Student: The target is a DUF4287 domain-containing protein from Actinomycetes, possibly just one domain of it. Its site combines an extended N-terminal strand with neighbouring helices.

Target sequence: MTSPGRGPAISYPAIEKKYGKSIDEWMKIIGTSPLTKTGELVNWLKSDHQVGHGHAMALVHRYQQEKAGA

Starting nanobody: QVQLVETGGGSVQAGDSLTLSCAASERTDNTVLLGWYRQVPGKEREPVAALFLALGDTNYADSVEGRFTISRDNAKNTMYLRMSSLKPEDTAVYYCAAGERISEDYYRYYWGQGTQVTVSS

The predicted pose of the binder on its target:
Amino acid sequence: MTSPGRGPAISYPAIEKKYGKSIDEWMKIIGTSPLTKTGELVNWLKSDHQVGHGHAMALVHRYQQEKAGA
Amino acid sequence: QVQLVETGGGSVQAGDSLTLSCAASERTDNTVLLGWYRQVPGKEREPVAALFLALGDTNYADSVEGRFTISRDNAKNTMYLRMSSLKPEDTAVYYCAAGERISEDYYRYYWGQGTQVTVSS
Repeated sequence: MTSPGRGPAISYPAIEKKYGKSIDEWMKIIGTSPLTKTGELVNWLKSDHQVGHGHAMALVHRYQQEKAGA
Repeated sequence: QVQLVETGGGSVQAGDSLTLSCAASERTDNTVLLGWYRQVPGKEREPVAALFLALGDTNYADSVEGRFTISRDNAKNTMYLRMSSLKPEDTAVYYCAAGERISEDYYRYYWGQGTQVTVSS
């Protein structure tokens, strides 16, 4: 494994394909969660929706980005 | 492209504290996520802590929650991992990471070279 430098890429279209849900659908799912803390949301996506860690991070980031821009 | 350098690793005893630092070569508006990962030989690199730059929120692996704290000093382009109540199970090479937005639909992570943390009983 090459240690320094370029790591994995995260693609929102690839997330949609892998889990069969659009990004907008994911935003609704996160928005209806009873959890309010970012750490809990990431862990909840991983445990309750079987989303990989990098994908969960990207979904929560998109959610926060939309929330900050609203 | 951002380059990351970890420092602060070393050998300590169980119960001790240690703070890791990660210096970034440049600040860019495209950096949206910061984090720490760790790797034990023969295992996959695992997430430890993350900082979401949009709102400043954090995420921690269950195994370190309550013991580790990620933070950032914006003035120095440096992030930190404060580790307390260290356990032998925390022994690993620790990598800092930055998630860079390449487009609206595409992010890429970048890693530092790693710093060894060894916790003896």

How should I read the comparisons?

Tutor: Every structure and binding effect here is predicted by computation, not measured. Numbering runs sequentially along each chain, without an antibody scheme.

Student: What comes of the binder mutations Leu55→Phe in CDR2 and Arg108→Gln in CDR3?

Tutor: A predicted gain, so both enter the running best. Position 55 shifts its packing from target Gln64 to Ala68. Gln108 replaces a like-charge encounter with target Arg6 by a hydrogen bond, and adds another to the backbone of Pro8. Relieving repulsion plausibly helps, though neither mutation is isolated.

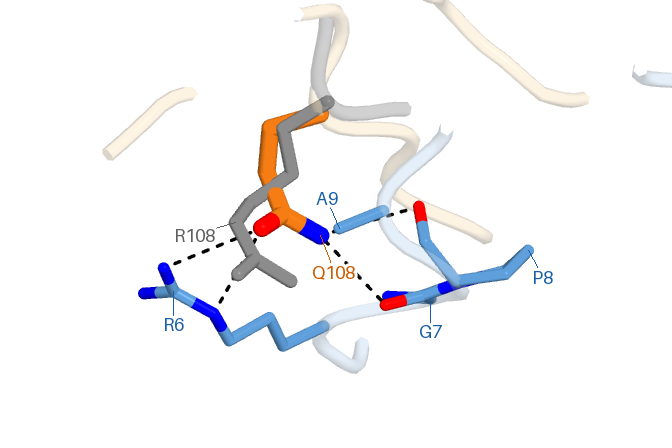
Arg108→Gln beside target Arg6, Gly7 and Pro8, with the old side chain gray, the new one orange and target residues blue. Each close-up shows one of several predicted models, with close polar atoms joined by dashes; the description keeps to bonds found in a majority of the models.

Student: And Tyr109→Met in CDR3?

Tutor: The predicted loss is large. Tyr109 rests against target Pro8 and Ile10 while pairing its backbone with Gly7 and Pro8. The methionine design has no reliable pose; perhaps a flexible chain cannot replace the ring's support.

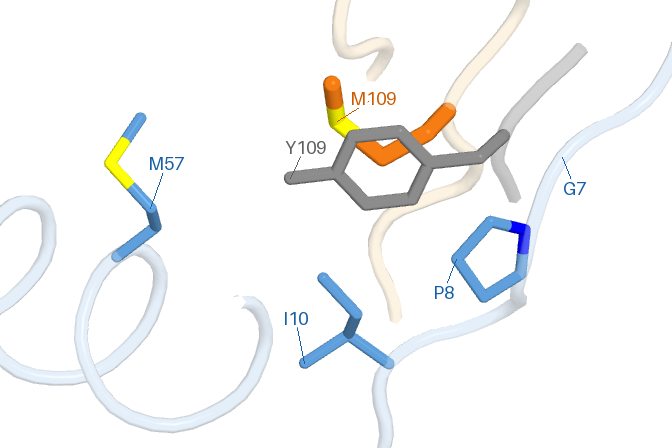
Tyr109→Met near target Gly7, Pro8 and Ile10.

Student: How does nearby Tyr107→Phe fare?

Tutor: It gives a predicted loss. Phenylalanine keeps the backbone bond to target Ile10 and still touches Tyr12, Ala58 and His61. Without the hydroxyl, however, hydrogen bonds to Tyr12 and His61 vanish, the likely cost.

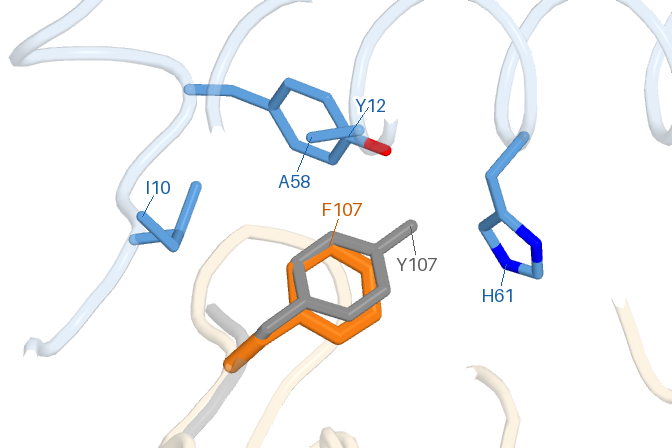
Tyr107→Phe among target Ile10, Tyr12, Ala58 and His61.

Student: What if Tyr107→Phe comes with Gln108→Arg?

Tutor: Again, a loss is predicted. The hydroxyl's bonds go, while arginine puts positive charge back beside target Arg6 and gives up the bond to Pro8.

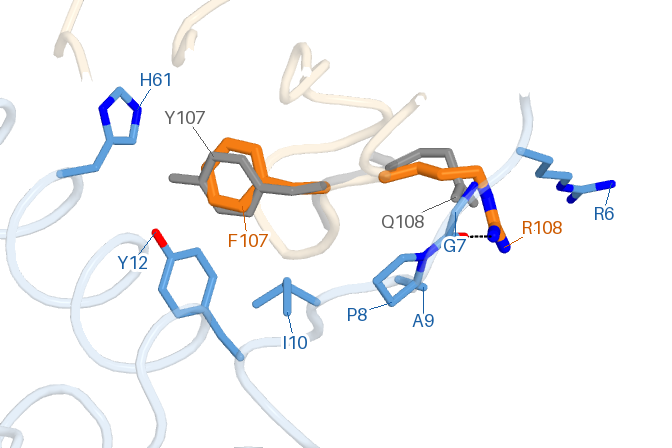
Tyr107→Phe and Gln108→Arg with target Arg6, Pro8, Tyr12 and His61.

Student: What about Phe55→Tyr and Asn59→Pro in CDR2?

Tutor: They bring a large predicted loss. Position 55 moves from target Ala68 to Gln64. Asn59 hydrogen-bonds to target Gly39 and Asn43, whereas proline merely touches Gly39, and binder Tyr60 also loses its bond to Asn43. That broken network is a plausible cause, though tyrosine may contribute.

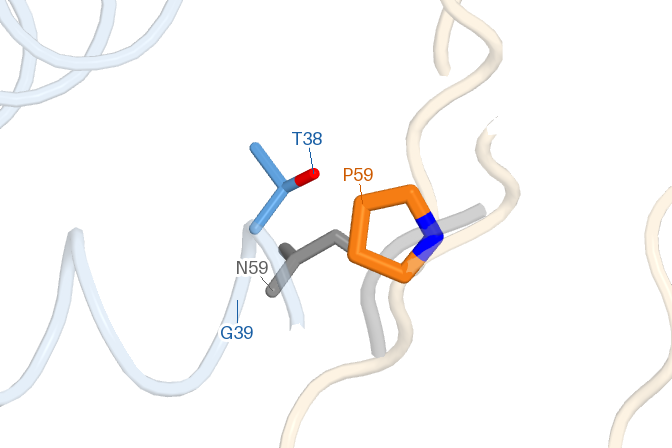
Asn59→Pro near target Thr38 and Gly39, with the old binder overlaid on the new pose.

Student: What does Asp105→Ser do in CDR3?

Tutor: It yields a predicted gain and joins the running best. Both residues pair backbones with target Tyr12 and lie against it, so the contacts don't explain the difference.

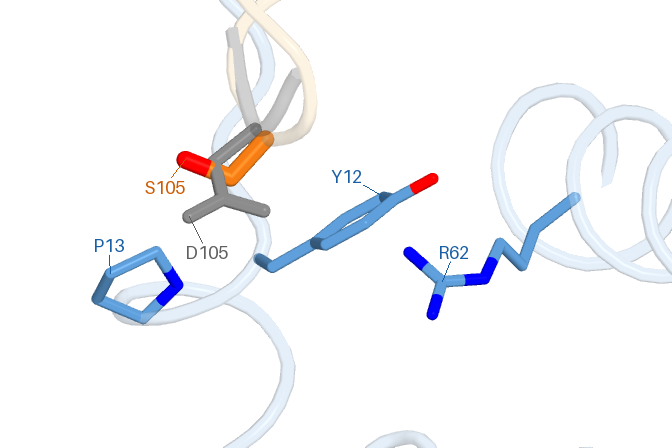
Asp105→Ser beside target Tyr12, Pro13 and Arg62.

Student: And Ser105→Ala with Tyr107→Phe?

Tutor: A large predicted loss follows. Backbone bonds to target Tyr12 and Ile10 survive, but both positions lose their packing, and the hydroxyl bonds from 107 disappear.

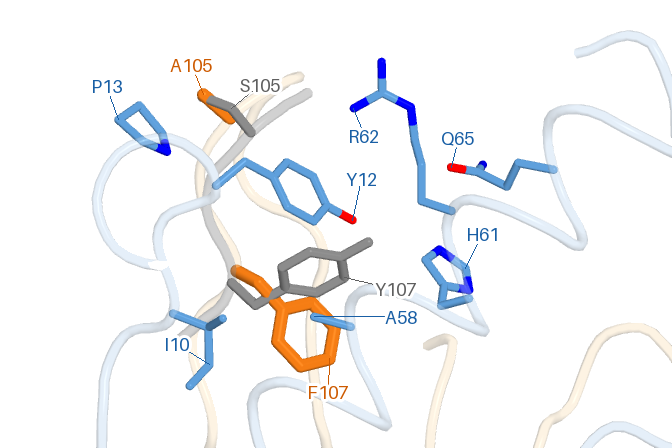
Ser105→Ala and Tyr107→Phe near target Ile10, Tyr12 and His61.

Student: How about Asp57→Leu in CDR2 with Ser105→Leu?

Tutor: That is a large predicted loss, with no dependable pose. Leucine cannot reproduce Asp57's hydrogen bonds to target Thr38 and Gln64, and at 105 it might crowd target Tyr12. Either could be responsible.

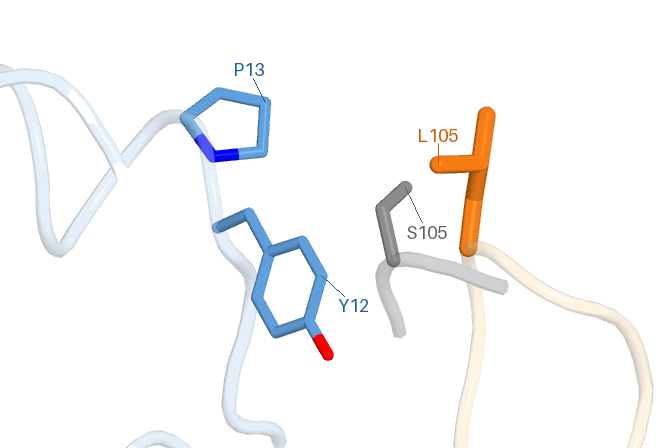
Ser105→Leu beside target Tyr12 and Pro13, with the variant overlaid on the earlier design's pose.

Student: What does Tyr107→Phe do alone, now that Ser105 is present?

Tutor: Here the predicted loss is large. Hydrogen bonds to target Tyr12 and His61 go, along with packing against Ile10 and Ala58. The hydroxyl may help seat the ring, and this mutation could by itself account for the result with Ala105.

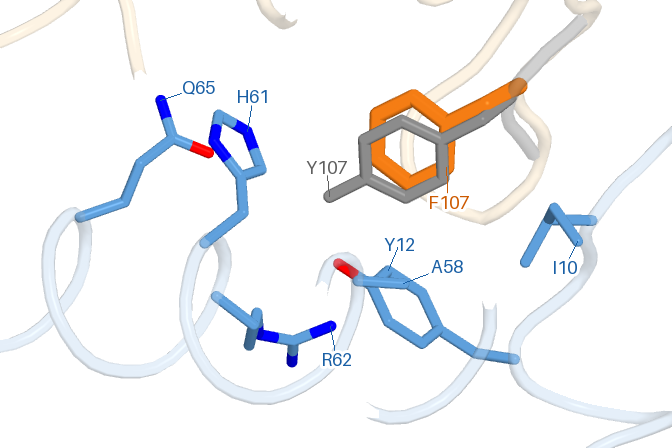
Tyr107→Phe with target Ile10, Tyr12, Ala58 and His61.

Student: And Ser105→Met with Tyr109→Phe?

Tutor: The pair produces a large predicted loss. Phe109 keeps tyrosine's contacts, and Met105 adds one with target Pro13. Elsewhere, binder Leu33 and Arg101 leave target His61, and binder Phe52 leaves target Val60. The interface may shift, but which mutation drives that is unclear.

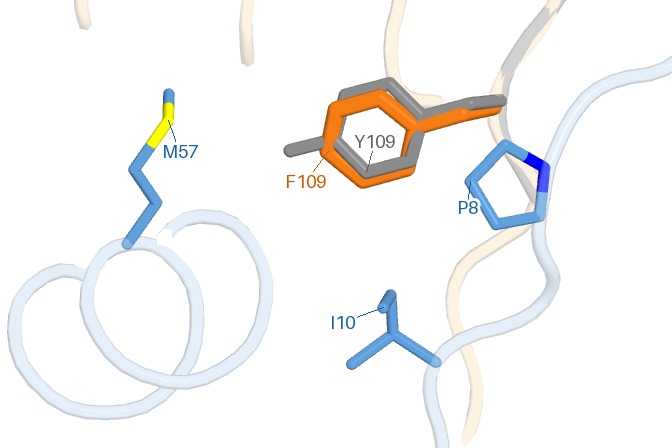
Tyr109→Phe near target Pro8, Ile10 and Met57.

Student: What happens with Val32→Leu in CDR1?

Tutor: A large loss is predicted. Valine sits against target His61, which leucine only grazes. Despite new contacts elsewhere, CDR2 loses some packing against target Val42, Met57 and Val60, suggesting that the longer side chain unsettles the fit on the helices.

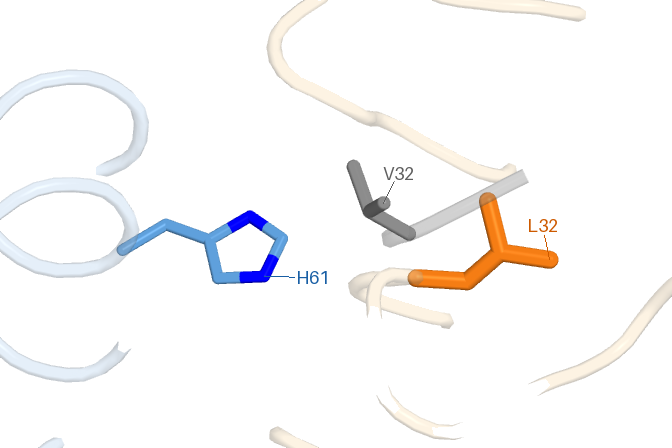
Val32→Leu beside target His61.

Student: And Tyr110→Leu in CDR3?

Tutor: This design shows a large predicted loss and cannot be placed with confidence. Tyr110 lies against target Gly5 and Arg6, where a flat ring probably fits better than branched leucine.

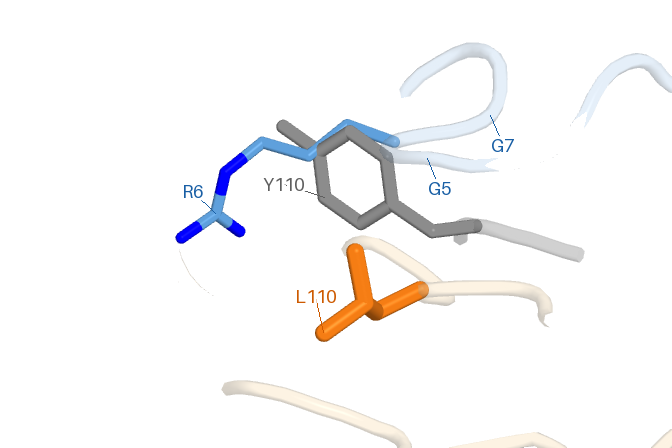
Tyr110→Leu near target Gly5, Arg6 and Gly7.

Student: How does Tyr109→Asn compare?

Tutor: It too gives a large predicted loss. Asparagine retains the backbone bond to target Gly7 but loses the one to Pro8, plus the packing on Pro8 and Ile10. A small polar group seems ill suited to this nonpolar patch.

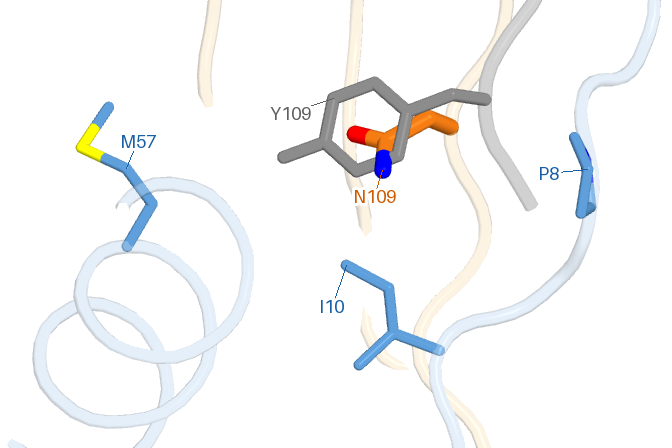
Tyr109→Asn beside target Pro8, Ile10 and Met57.

Student: What about Arg101→Gln with Tyr109→Trp, both in CDR3?

Tutor: Together they make a predicted gain and become the running best. Gln101 keeps the hydrogen bond to target Gln65 but no longer touches His61. Trp109 preserves both backbone bonds and the packing on target Pro8, though not on Ile10. Binder Glu104 gains a backbone bond to target Tyr12. A broad ring may suit proline, but the credit cannot be divided.

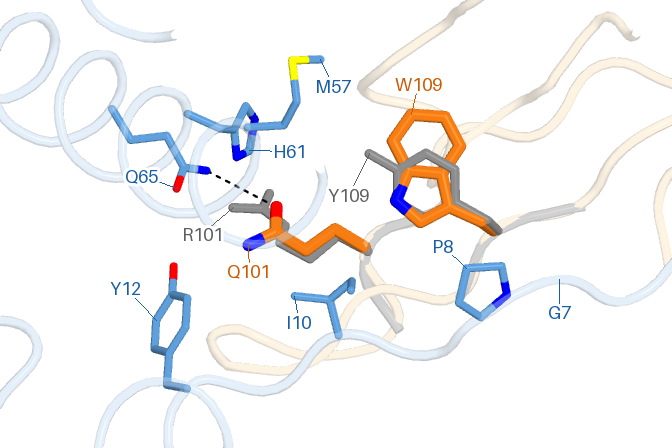
Arg101→Gln and Tyr109→Trp with target Pro8, Ile10, His61 and Gln65.

Student: And Phe55→Tyr with Trp109→Pro?

Tutor: The result is a large predicted loss, without a trustworthy pose. Phe55 touches target Gln64 and Ala68, while Trp109 pairs with target Gly7 and Pro8. Proline lacks both an aromatic ring and a backbone NH, so it probably disrupts that pairing. Still, Tyr55 appears in two designs with large predicted losses and cannot be cleared.

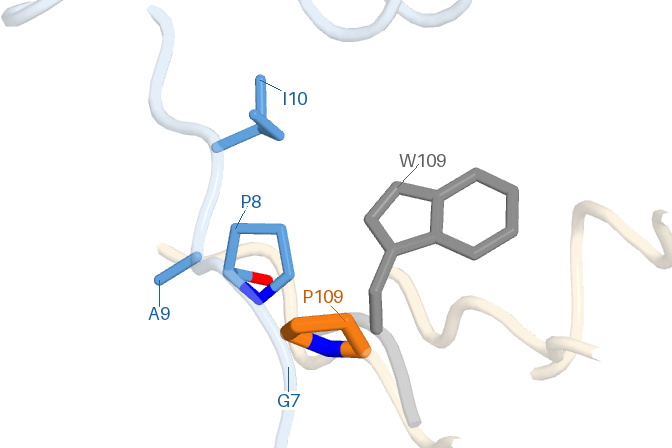
Trp109→Pro along target Gly7 to Ile10, with the variant overlaid on the earlier design's pose.

Student: What do Val32→Ile in CDR1 and Thr58→Asn in CDR2 give?

Tutor: A large predicted loss. Isoleucine still meets target His61, but Asn58 loses threonine's backbone bond to target Gly39 and hardly reaches it. Binder Leu33, Phe52 and Phe55 each shed a helix contact. Either mutation might disturb the fit.

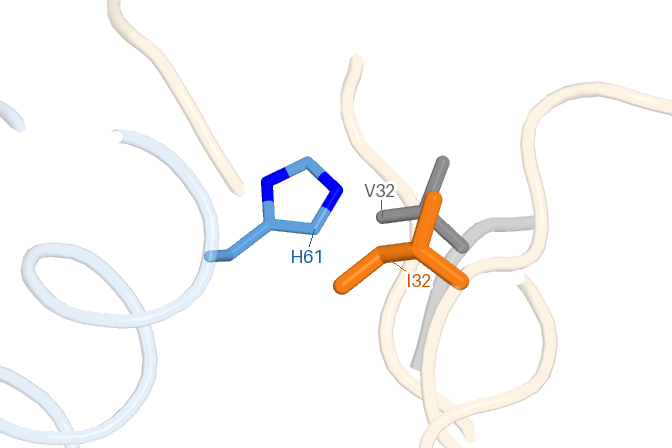
Val32→Ile next to target His61.

Student: And Ala54→Leu in CDR2?

Tutor: Predicted binding is essentially unchanged, so the running best keeps alanine. Leucine lies against target Gln64 and Gln65, where alanine only brushes Gln64, but binder Gln113 loses target Pro4. Extra local contact need not help.

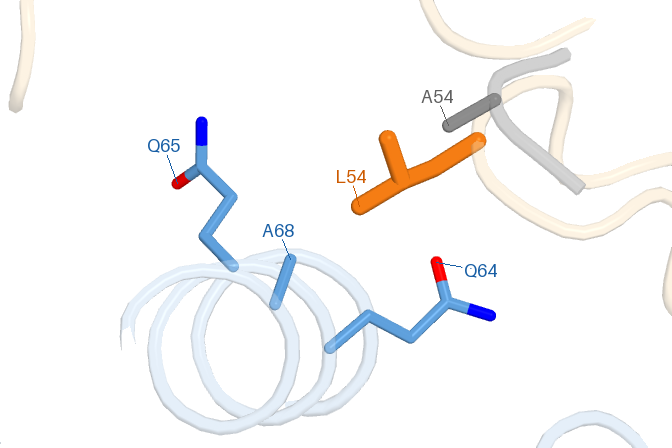
Ala54→Leu near target Gln64, Gln65 and Ala68.

Student: What about Ala50→Tyr in the same loop?

Tutor: It leads to a predicted loss. Tyrosine keeps alanine's contact with target Met57 and reaches His53. New hydrogen bonds form elsewhere, but binder Leu33, Phe55 and Asp57 lose contacts with target His61, Ala68 and Gln64, respectively. The bulk may nudge that helix away.

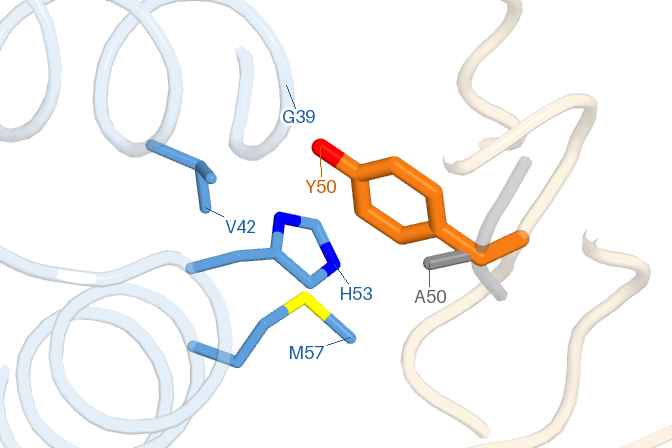
Ala50→Tyr among target Gly39, Val42, His53 and Met57.

Student: And Asp57→Met with Gln108→Glu?

Tutor: The prediction is a large loss. Met57 trades a hydrogen bond to target Gln64 for packing. Glu108 forms a salt bridge with target Arg6 but cannot donate glutamine's hydrogen bonds to the Gly7 and Pro8 backbone. Binder Thr58 and Trp109 each lose a backbone bond too. Charge pairing apparently cannot offset the combined costs.

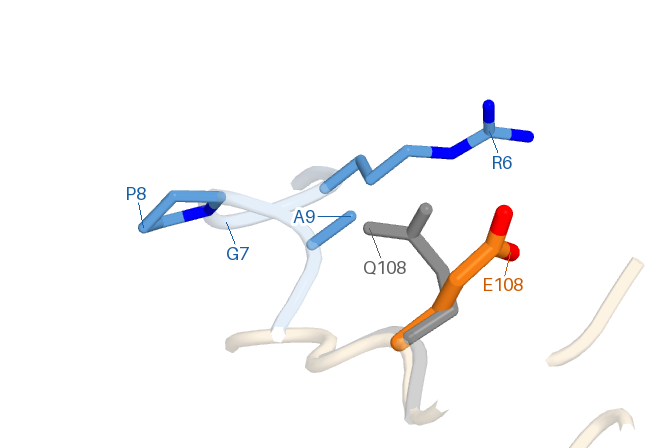
Gln108→Glu beside target Arg6, Gly7, Pro8 and Ala9.

Student: Which design is best overall?

Tutor: The one carrying Leu55→Phe, Arg101→Gln, Asp105→Ser, Arg108→Gln and Tyr109→Trp. It shows a large predicted gain over the start, with a confidently modelled interface.

Its sequence: QVQLVETGGGSVQAGDSLTLSCAASERTDNTVLLGWYRQVPGKEREPVAALFLAFGDTNYADSVEGRFTISRDNAKNTMYLRMSSLKPEDTAVYYCAAGEQISESYYQWYWGQGTQVTVSS

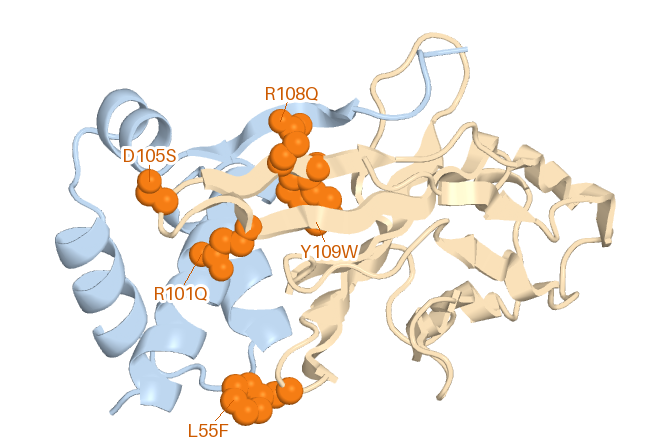
The final complex, with the target pale blue, the binder pale orange and side chains that differ from the start as orange spheres.

Student: So what does this target want from a binder?

Tutor: The predictions favor backbone pairing along target Gly5 to Tyr12, through binder positions 105, 107, 109 and 111. They prefer small Ser105, Tyr107 with its hydroxyl, a neutral hydrogen-bond donor at 108, tryptophan or tyrosine at 109, and aromatic Tyr110.

Against the helices, the favored binder keeps compact Val32 and Ala50, aromatic packing from Phe52 and Phe55, and hydrogen bonds from Asp57, Thr58, Asn59 and Gln101. Several of these preferences rest only on contacts or paired mutations.

The predictions argue against removing the hydroxyl at 107, replacing the rings at 109 or 110 with nonaromatic groups, and enlarging 32 or 50. Less certainly, they disfavor charge at 108, bulk at 105, nonpolar residues at 57, and proline at 59 or 109.